Engineer: This site on bacterial ribokinase mixes an exposed strand edge, aromatic and aliphatic side chains, and loops carrying acidic groups. How does a 75-residue minibinder cover the greasy parts while satisfying the polar ones?

The target sequence: MKILNYGSLNIDHVYRVPHIVRPGETLSSGDLKLFAGGKGANQSVAIAKTGVEVWHAGKVGGDAQWLLDILKDAGVHTDLVRVWDGPTGHAIIQVAESGENSIVLFGGGNQHIEVGEIEATMESFGTGDVLVLQNEINNVPEIMKAAAKKGMKIYLNPAPFSEEVLSWPLELLDTLVVNETEGMELAKSEGTPEEVLDRLTSRYPDIDIIMTAGKQGAYYGRGKAREYVPIVDAPVVDTTAAGDTFLGYYLASRIAGASPRAAMERATVASSITVSRPGAMESIPTASEVDKKLGL

The starting binder: SGYVDPDPSDARSVSILRTIVQTWERWYEKLLEENPDAEPGDPAWEQIEEARGILEFLQANFAAFYAQYEESQRQ

In silico complex, binder last:
Amino acid sequence: MKILNYGSLNIDHVYRVPHIVRPGETLSSGDLKLFAGGKGANQSVAIAKTGVEVWHAGKVGGDAQWLLDILKDAGVHTDLVRVWDGPTGHAIIQVAESGENSIVLFGGGNQHIEVGEIEATMESFGTGDVLVLQNEINNVPEIMKAAAKKGMKIYLNPAPFSEEVLSWPLELLDTLVVNETEGMELAKSEGTPEEVLDRLTSRYPDIDIIMTAGKQGAYYGRGKAREYVPIVDAPVVDTTAAGDTFLGYYLASRIAGASPRAAMERATVASSITVSRPGAMESIPTASEVDKKLGL
Amino acid sequence: SGYVDPDPSDARSVSILRTIVQTWERWYEKLLEENPDAEPGDPAWEQIEEARGILEFLQANFAAFYAQYEESQRQ
């Protein structure tokens, strides 16, 4: 059984500057950092850190070898990542001394995935394999359809939410993973996690739906079945990768045969570790760290 | 780690930043070559202007980094 994550790969440039650069102006930055970014990349690393084998499929430019090295060092297979003749997706972030910031985004290779590449990638996968998807690449519906034809189980985290998600063939999913905002957007309804989950399971009765609700904990629904796991208390330092960590550990637990409740319990412990330390990808715990926190 | 903290005294850091700029230079040149007739309002015009802005930003902000590297290599 193989896990394919078809997802984004970003280079995030963070400059600390005296003030936001104006047209025609040149400023010296005393502090530049380049981060490996993208929900796709974060989720691949999260899955790899559980000890489960994962392939990342995506598209980068010639500027991303260092990013692929980071993924490989985390245990992600990157041989399905394609290189195109344009840039990798990225953010250019200026952070002024005032605390003001400026962000320029470019989709890059993430928005240039072609149907022929999808078809070629899927040739290596079939029944019993798992596909993981987010909403940071183009052609997600085409990937979903190709995976369904191959008999793969499909996990979707439709983050960030966009209206086009409503048109996707969500009935093909095995599991939908959302936070509160994404859930309410999908349901076209505000409400408590339970109310939103009721609407989503009524709309999609044959799939597993997982809703993470921050301090309220995590919720599972399928048809009329419900489970709930409370948050694990932890000092909150950085929440950036909490959702990605949760998804990786939830998926790894489910493919190992755990119940939805047991999978959410382990994923919640993993997320509590992630939020207690700085960084996105860097904060994601190994299985050994999670086991230690559980007393195993 | 999930990031690179470039050091202007380090050749690998310089190489990473240089590769980023070169990738944008090639992309900008490709957009110009493929779209010689692009006009304001065309999708291609928007792509060309976006690429120019990003390339100019990268060149401006990396210039100080390159100057520090060049200085560190003297002696």
């Amino acid at each position: 059984m193989k896990i394919l994550n078809y997802g984004s790969l970003n280079i995030d440039h963070v400059y600390r500057v005296p003030h936001i650069v104006r047209p025609g102006e040149t400023l010296s930055s005393g502090d530049l950092k380049l981060f490996a970014g993208g929900k796709g990349a974060n989720q691949s690393v999260a899955i790899a850190k559980t000890g489960v084998e994962v392939w990342h499929a995506g598209k980068v430019g010639g500027d991303a070898q260092w990013l692929l090295d980071i993924l490989k060092d985390a245990g992600v297979h990157t041989d399905l990542v394609r290189v195109w003749d344009g840039p990798t997706g990225h953010a250019i972030i200026q952070v002024a001394e005032s605390g003001e910031n400026s962000i320029v985004l470019f989709g890059g290779g993430n928005q240039h995935i072609e149907v022929g590449e999808i078809e070629a990638t899927m040739e290596s996968f079939g029944t019993g394999d798992v596909l993981v998807l987010q909403n940071e690449i183009n052609n997600v519906p085409e990937i979903m359809k190709a995976a369904a034809k191959k008999g793969m189980k499909i996990y979707l985290n439709p983050a960030p939410f966009s209206e086009e998600v409503l048109s996707w063939p969500l009935e093909l999913l095995d599991t939908l993973v959302v936070n509160e905002t994404e859930g309410m957007e999908l349901a076209k309804s505000e409400g408590t996690p339970e109310e939103v989950l009721d609407r989503l399971t009524s709309r999609y009765p044959d799939i597993d739906i997982i809703m993470t609700a921050g301090k309220q904990g995590a919720y599972y629904g399928r048809g009329k079945a419900r489970e709930y796991v409370p948050i694990v208390d932890a000092p909150v330092v950085d929440t950036t990768a909490a959702g990605d960590t949760f998804l990786g550990y939830y998926l790894a637990s489910r493919i190992a045969g755990a119940s939805p409740r047991a999978a959410m319990e382990r994923a919640t412990v993993a997320s509590s570790i992630t939020v207690s330390r700085p960084g996105a990808m860097e904060s994601i715990p190994t299985a050994s760290e999670v086991d230690k926190k559980l007393g195993l | 780690s999930g990031y690179v903290d470039p050091d202007p005294s380090d050749a690998r850091s310089v190489s990473i930043l240089r590769t980023i700029v070169q990738t944008w230079e090639r992309w900008y040149e490709k957009l110009l070559e493929e779209n010689p007739d692009a006009e304001p309002g065309d999708p291609a015009w928007e792509q060309i202007e976006e690429a120019r802005g990003i390339l100019e930003f990268l060149q401006a902000n990396f210039a100080a980094f390159y100057a520090q590297y060049e200085e560190s290599q003297r002696q």

Analyst: Every structure and binding effect here is a computed estimate, presumably reasonable, but not a measurement. At the start, a short binder strand pairs with the target's strand around Leu34, while two helices lie across the neighboring sheet and loops. Each design is compared with the reference, the best design so far.

Engineer: What does F62V, in the binder's second helix, do?

Analyst: Computed binding goes up sharply, and this becomes the reference. Phe62 rests against the target's Tyr15, whereas valine only grazes it. Elsewhere, binder Trp24 gains a hydrogen bond to target His90, Ile54 reaches target Ile92, and Ile20 trades target His13 for Ile11, though Tyr3 loses target Lys33. The smaller side chain may let the helices settle differently, but its own contacts don't explain the gain.

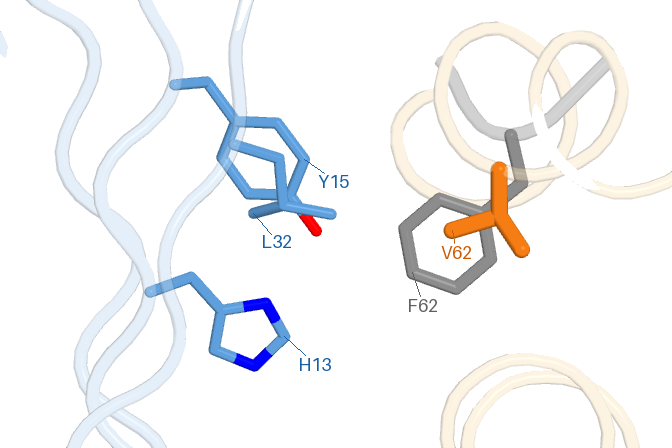
F62V near target His13, Tyr15 and Leu32, with the old side chain gray, the new one orange and target residues blue. The close-ups each come from a single predicted structure, whose polar contacts are dashed; the text counts only contacts that most of the models share.

Engineer: And T23V with W27Y, both in the first helix?

Analyst: The design is predicted to bind more tightly, so both replacements carry forward. Val23 keeps threonine's contacts with target Asp63 and Pro87 and adds Gly62. Tyr27 stays on target Pro87 but exchanges Trp84 and Gly86 for Phe106. Binder Asp5 also no longer sits close to the like-charged target Asp31. Swapping a hydroxyl for a methyl plausibly suits the nonpolar proline ring, but neither replacement can be credited alone.

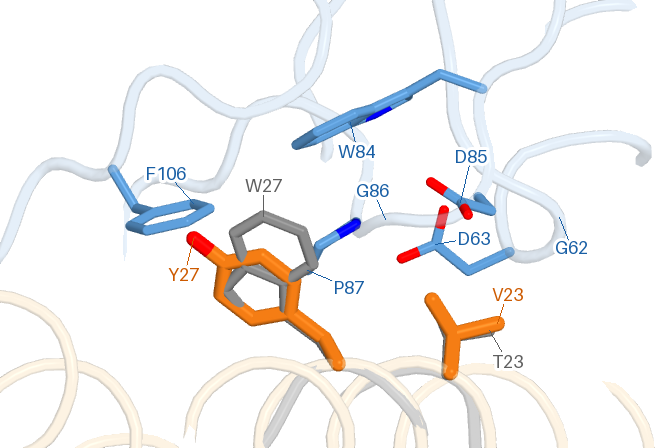
T23V and W27Y with target Gly62, Asp63, Trp84, Pro87 and Phe106.

Engineer: What about E50D, F57M and L58I in the second helix?

Analyst: Computed binding goes down, and the reference stays. Glu50 reaches the target's Phe106, while the shorter aspartate finds no lasting partner. Phe57 spans target Tyr15, Val21, Ile92 and Gln94, but methionine retains only Ile92. Position 58 stays marginal, and binder Asn61 loses its hydrogen bonds to the target backbone. Losing the broad aromatic face is a likely cause, though it isn't isolated.

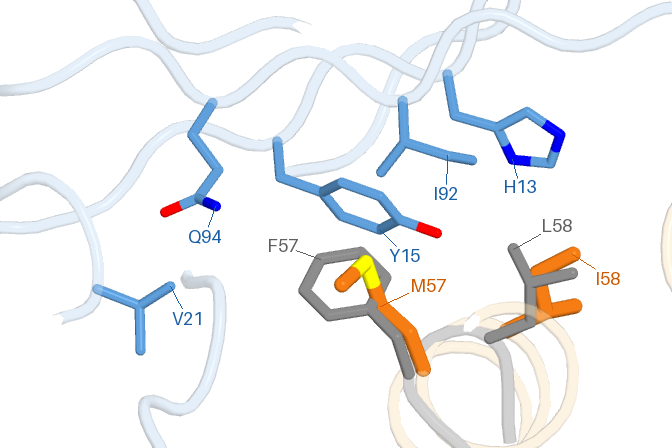
F57M and L58I among target His13, Tyr15, Val21, Ile92 and Gln94.

Engineer: How does P6M, just after the binder's strand, fare with L58F and N61Y in the second helix?

Analyst: This design is predicted to bind more weakly and is set aside. Unlike proline, Met6 has a backbone NH, and it gains a backbone hydrogen bond with target Leu32 as well as contact with Leu34. Phe58 presses on target His13 and Ile92, which leucine only brushes. Tyr61 keeps target Tyr15 and adds Leu32, but gives up asparagine's bonds to the Leu27 and Ser29 backbone. Meanwhile, the Trp24 bond to target His90 disappears, as do the contacts Ile20 and Ile54 gained earlier. The added bulk may shift the helices.

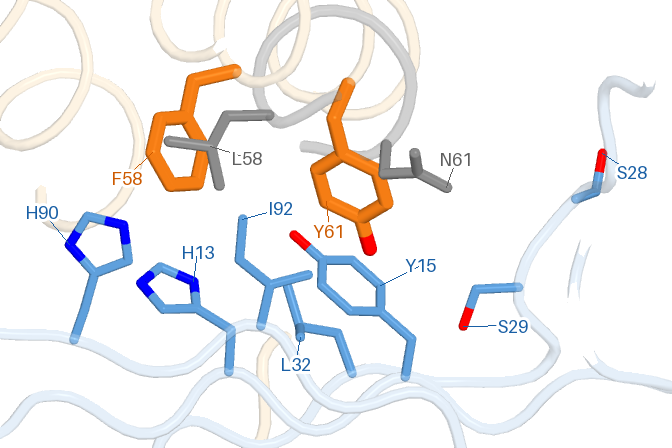
L58F and N61Y with target His13, Tyr15, Ser29, Leu32 and Ile92.

Engineer: Suppose L58F comes with W24F, in the first helix, instead?

Analyst: Computed binding goes down steeply, so neither is kept. Phe24 still meets target Pro87, His90 and Phe106, but it lacks the indole NH that can hydrogen-bond to His90. Phe58 moves in against target His13, His90 and Ile92, and binder Asn61 loses its bond to target Leu27. Both designs with Phe58 lose the His90 bond, so crowding and the missing donor may each contribute.

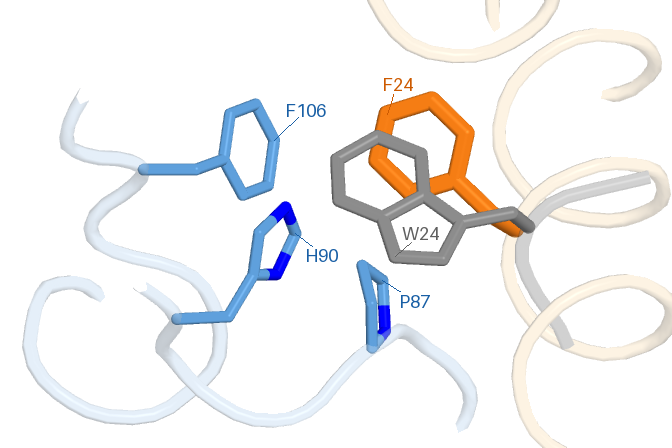
W24F beside target Pro87, His90 and Phe106.

Engineer: What happens with V23Y alone, in the first helix?

Analyst: The design is predicted to bind far more weakly, and valine stays. Val23 nestles against the target's Gly62, Asp63 and Pro87. With tyrosine, the modelled placement is too uncertain to describe contacts. Since threonine and valine both fit, the space between these loops probably suits only a small side chain.

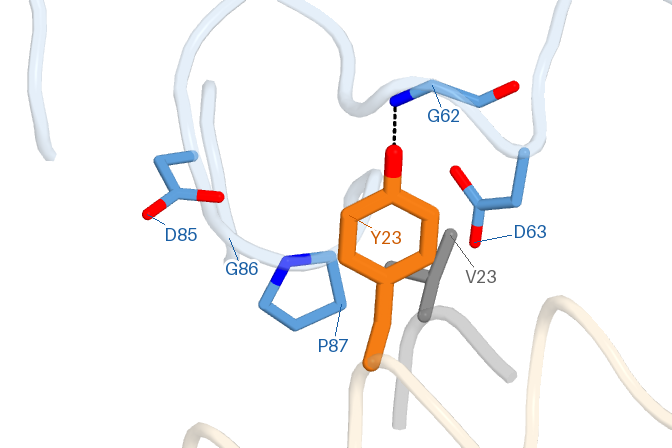
V23Y by target Gly62, Asp63, Asp85, Gly86 and Pro87.

Engineer: And N61Y by itself?

Analyst: Computed binding is essentially unchanged, so the reference keeps asparagine. Asn61 touches target Tyr15, Ser28 and Ser29 and hydrogen-bonds to the backbone of Leu27 and Ser29. Tyrosine lies against Tyr15, Leu27 and Leu32 and bonds to the Gly30 backbone. It looks like an even trade of polar contact for nonpolar burial.

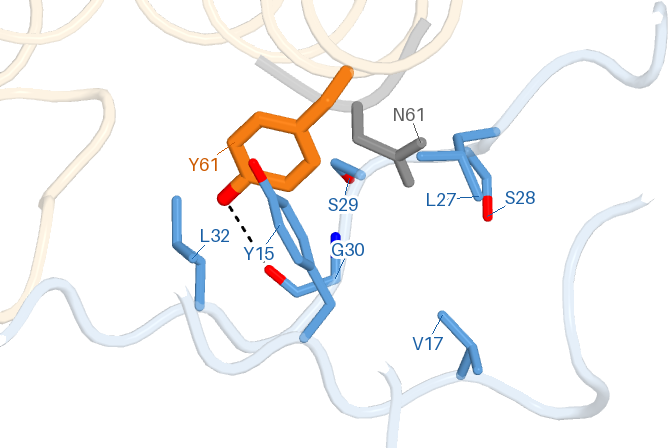
N61Y with target Tyr15, Leu27, Ser28, Ser29, Gly30 and Leu32.

Engineer: What if P6M and N61Y come with V62F, restoring the original phenylalanine?

Analyst: Computed binding goes up, and all three enter the reference. Met6 again adds the backbone bond with target Leu32 and the contact with Leu34. Tyr61 covers target Tyr15, Leu27, Ser29 and Leu32 and bonds to the Gly30 backbone. Phe62 makes no persistent target contact, whereas Val62 touches Tyr15 in the previous reference. Binder Ala64 gains target Ser28, while Leu17 and Ile20 lose target Leu32 and Ile11.

Extended strand pairing is a plausible benefit, though no design isolates it. The best residue at 62 seems to depend on its neighbors. The result also casts suspicion on Phe58 in the earlier design containing Met6 and Tyr61.

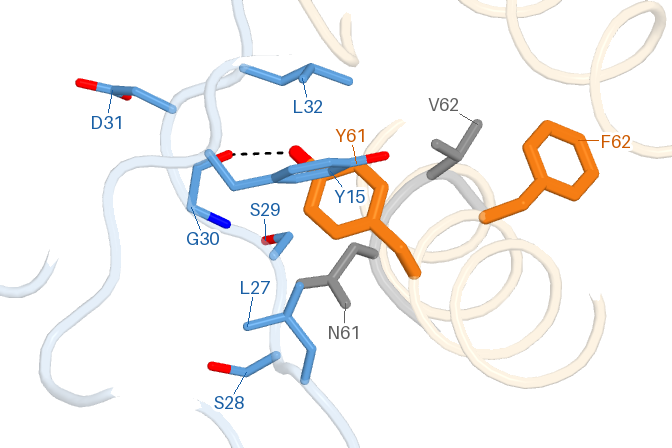
N61Y and V62F near target Tyr15, Leu27, Ser29, Gly30 and Leu32.

Engineer: How about S1P at the N-terminus, Y27H in the first helix and Q68Y in the second?

Analyst: Predicted binding holds about level, and the reference stands. Position 1 only skims target Ile70 with either residue. His27 keeps tyrosine's contacts with target Pro87 and Phe106, losing Gly86, and Tyr68 drops glutamine's hydrogen bond to target Ser29. A smaller ring seems adequate at 27, and that bond may be worth little.

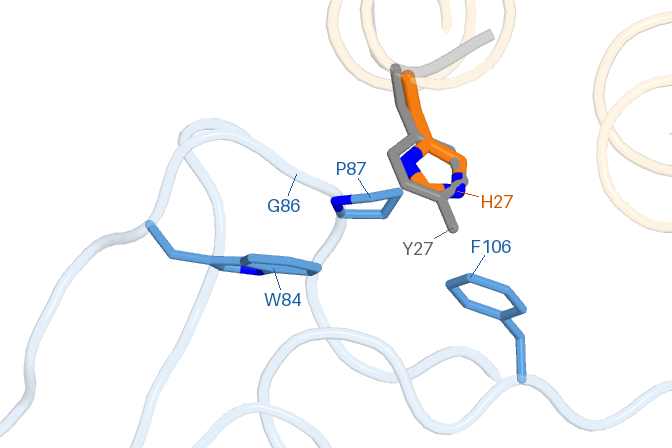
Y27H with target Trp84, Gly86, Pro87 and Phe106.

Engineer: What do M6A after the strand, K30E in the first helix and Y61E in the second do together?

Analyst: The design is predicted to bind more weakly, so none is kept. Ala6 preserves the backbone bond with target Leu32 but cannot reach Leu34. Glu30 replaces a salt bridge to target Asp85 with two negative charges side by side. Glu61 keeps target Tyr15 and bonds to the Leu27 backbone, but loses the Gly30 bond and tyrosine's wider coverage. New contacts from the binder's first helix apparently don't offset the repulsion and lost burial, whose shares can't be separated.

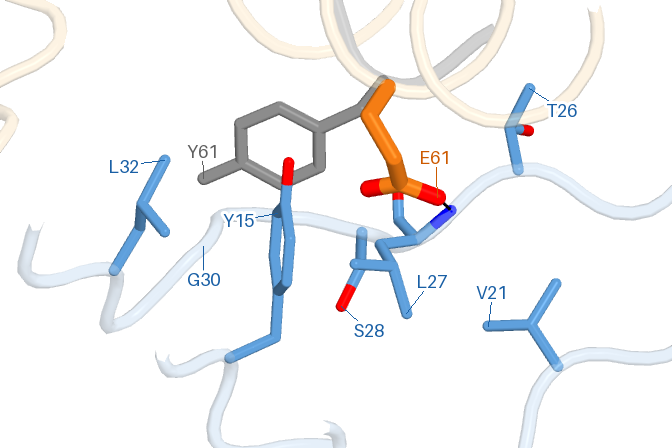
Y61E near target Tyr15, Leu27, Ser28, Gly30 and Leu32.

Engineer: Take I20H in the first helix, with Y61M and A64L in the second.

Analyst: There is a large drop in computed binding, and the reference is retained. Ile20 touches target Asp63, while histidine also reaches Ile11 and His13 and hydrogen-bonds to His13 and Asp63. Met61 keeps only target Tyr15, losing the Gly30 bond. Position 64 moves from target Ser28 to Thr26. Burying histidine may cost more in lost hydration than its bonds return, and giving up Tyr61 may hurt too. New hydrogen bonds alone don't guarantee a better design.

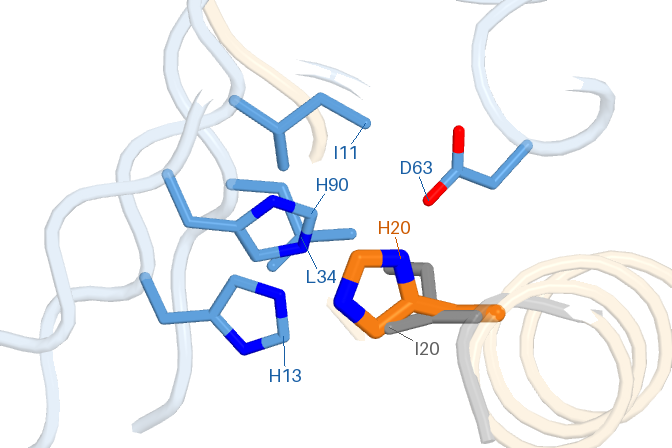
I20H among target Ile11, His13, Leu34, Asp63 and His90.

Engineer: What does A60P do in the second helix?

Analyst: Computed binding hardly moves, and alanine remains. Ala60 is at the fringe of target Thr26 and Leu27. Proline makes firmer contact with Thr26, while binder Ile54 loses target Val104. Proline often strains a helix, so gain and cost may cancel.

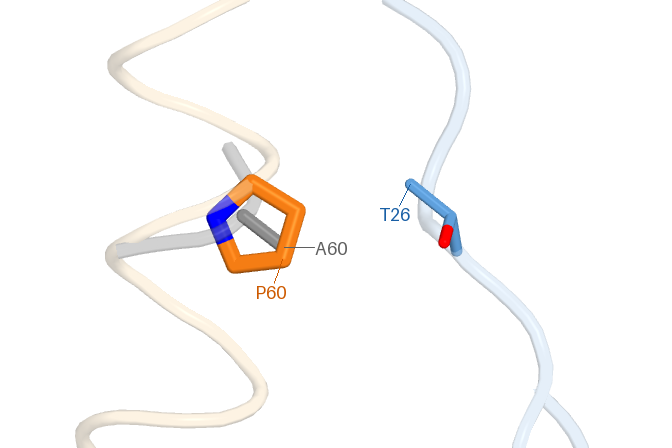
A60P beside target Thr26.

Engineer: And D5E, on the binder's strand?

Analyst: It is predicted to bind about as tightly, so aspartate stays. Both side chains lie against the target's Lys33, but only aspartate forms the salt bridge. That pairing probably contributes little, as is common when water competes for the charges.

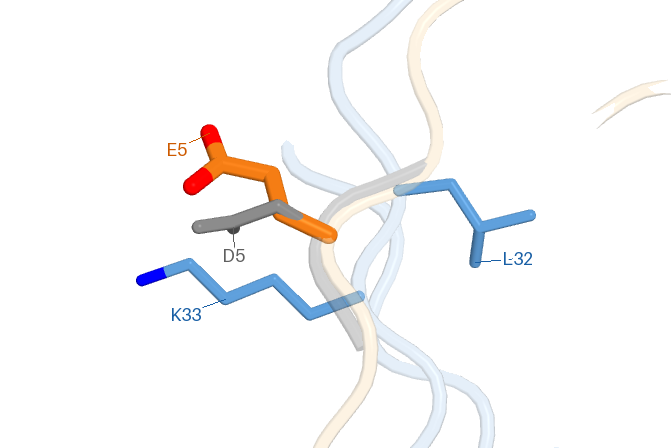
D5E next to target Leu32 and Lys33.

Engineer: What about G2D, just before that strand?

Analyst: There is no clear change in computed binding, and glycine is kept. The backbone bond with target Ala36 survives. Aspartate adds contact with target Met281 and Glu282 and a hydrogen bond to the Met281 backbone, but brings its charge close to Glu282. The repulsion may offset the new bond.

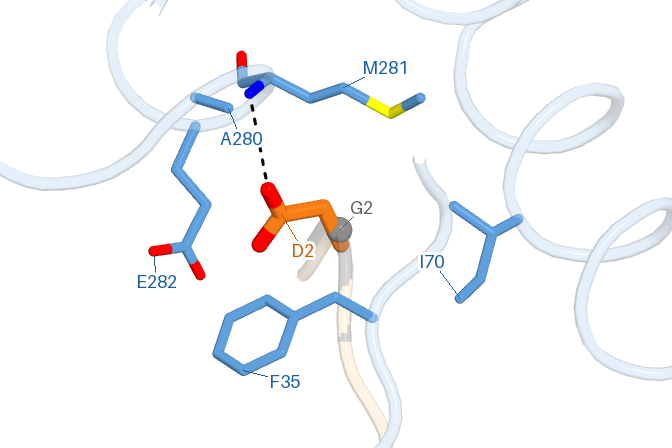
G2D with target Phe35, Ile70, Ala280, Met281 and Glu282.

Engineer: How does Y3F on the strand fare with K30H and Q68H in the helices?

Analyst: Predicted binding stays about the same, as does the reference. Phe3 keeps tyrosine's contacts with target Lys33 and Phe35 and adds Glu282, suggesting the ring matters more than the hydroxyl. His30 loses the salt bridge to target Asp85, and His68 the bond to target Ser29. Both look dispensable, so any harm from K30E earlier more likely reflects repulsion than the lost bridge.

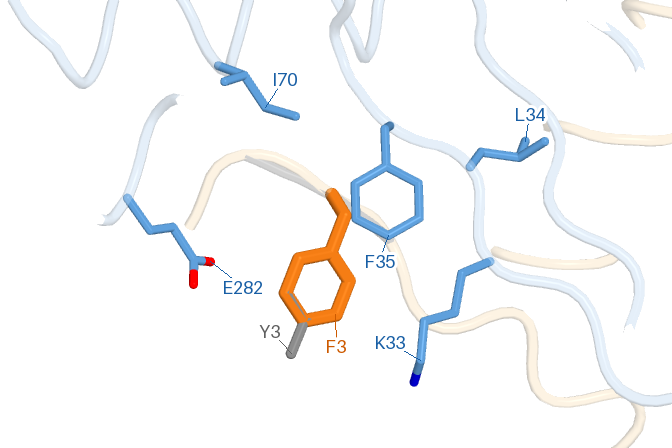
Y3F near target Lys33, Leu34, Phe35, Ile70 and Glu282.

Engineer: Which design is best overall?

Analyst: The one carrying P6M, T23V, W27Y and N61Y, with position 62 back at phenylalanine. It is predicted to bind much more tightly than the start, with a confidently modelled interface.

Its sequence: SGYVDMDPSDARSVSILRTIVQVWERYYEKLLEENPDAEPGDPAWEQIEEARGILEFLQAYFAAFYAQYEESQRQ

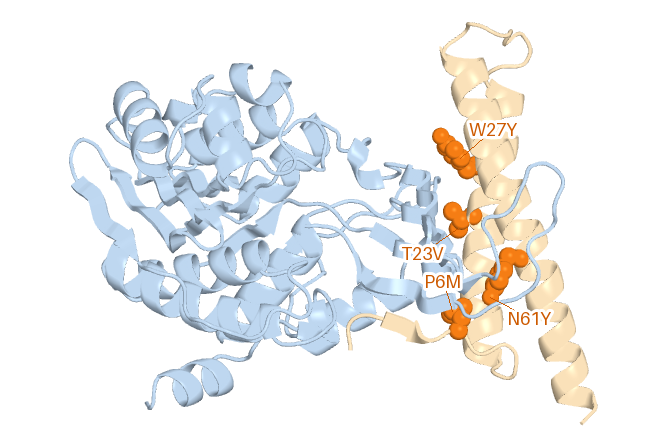
The whole final complex, with the target pale blue, the binder pale orange and side chains that differ from the start as orange spheres.

Engineer: So what does this target want from a binder?

Analyst: The predictions favor backbone pairing from binder positions 2, 4 and 6 to target Ala36, Leu34 and Leu32, with a ring at 3 and methionine at 6. In the first helix, they favor nonpolar Ile20, a small residue at 23, Trp24 bonding to target His90, and a ring at 27 over target Pro87 and Phe106. In the second, the best design uses Glu50 and Ile54 against target Phe106, Phe57 across Tyr15 and Ile92, and Tyr61 between Tyr15 and Leu32 with a bond to the Gly30 backbone.

Peripheral salt bridges and the bond from binder Gln68 appear optional. The clearest thing to avoid is bulk at 23. On evidence from combined replacements, the predictions also disfavor phenylalanine at 58, histidine at 20, an acid at 30, and losing Trp24, Phe57 or, once it is in place, Tyr61.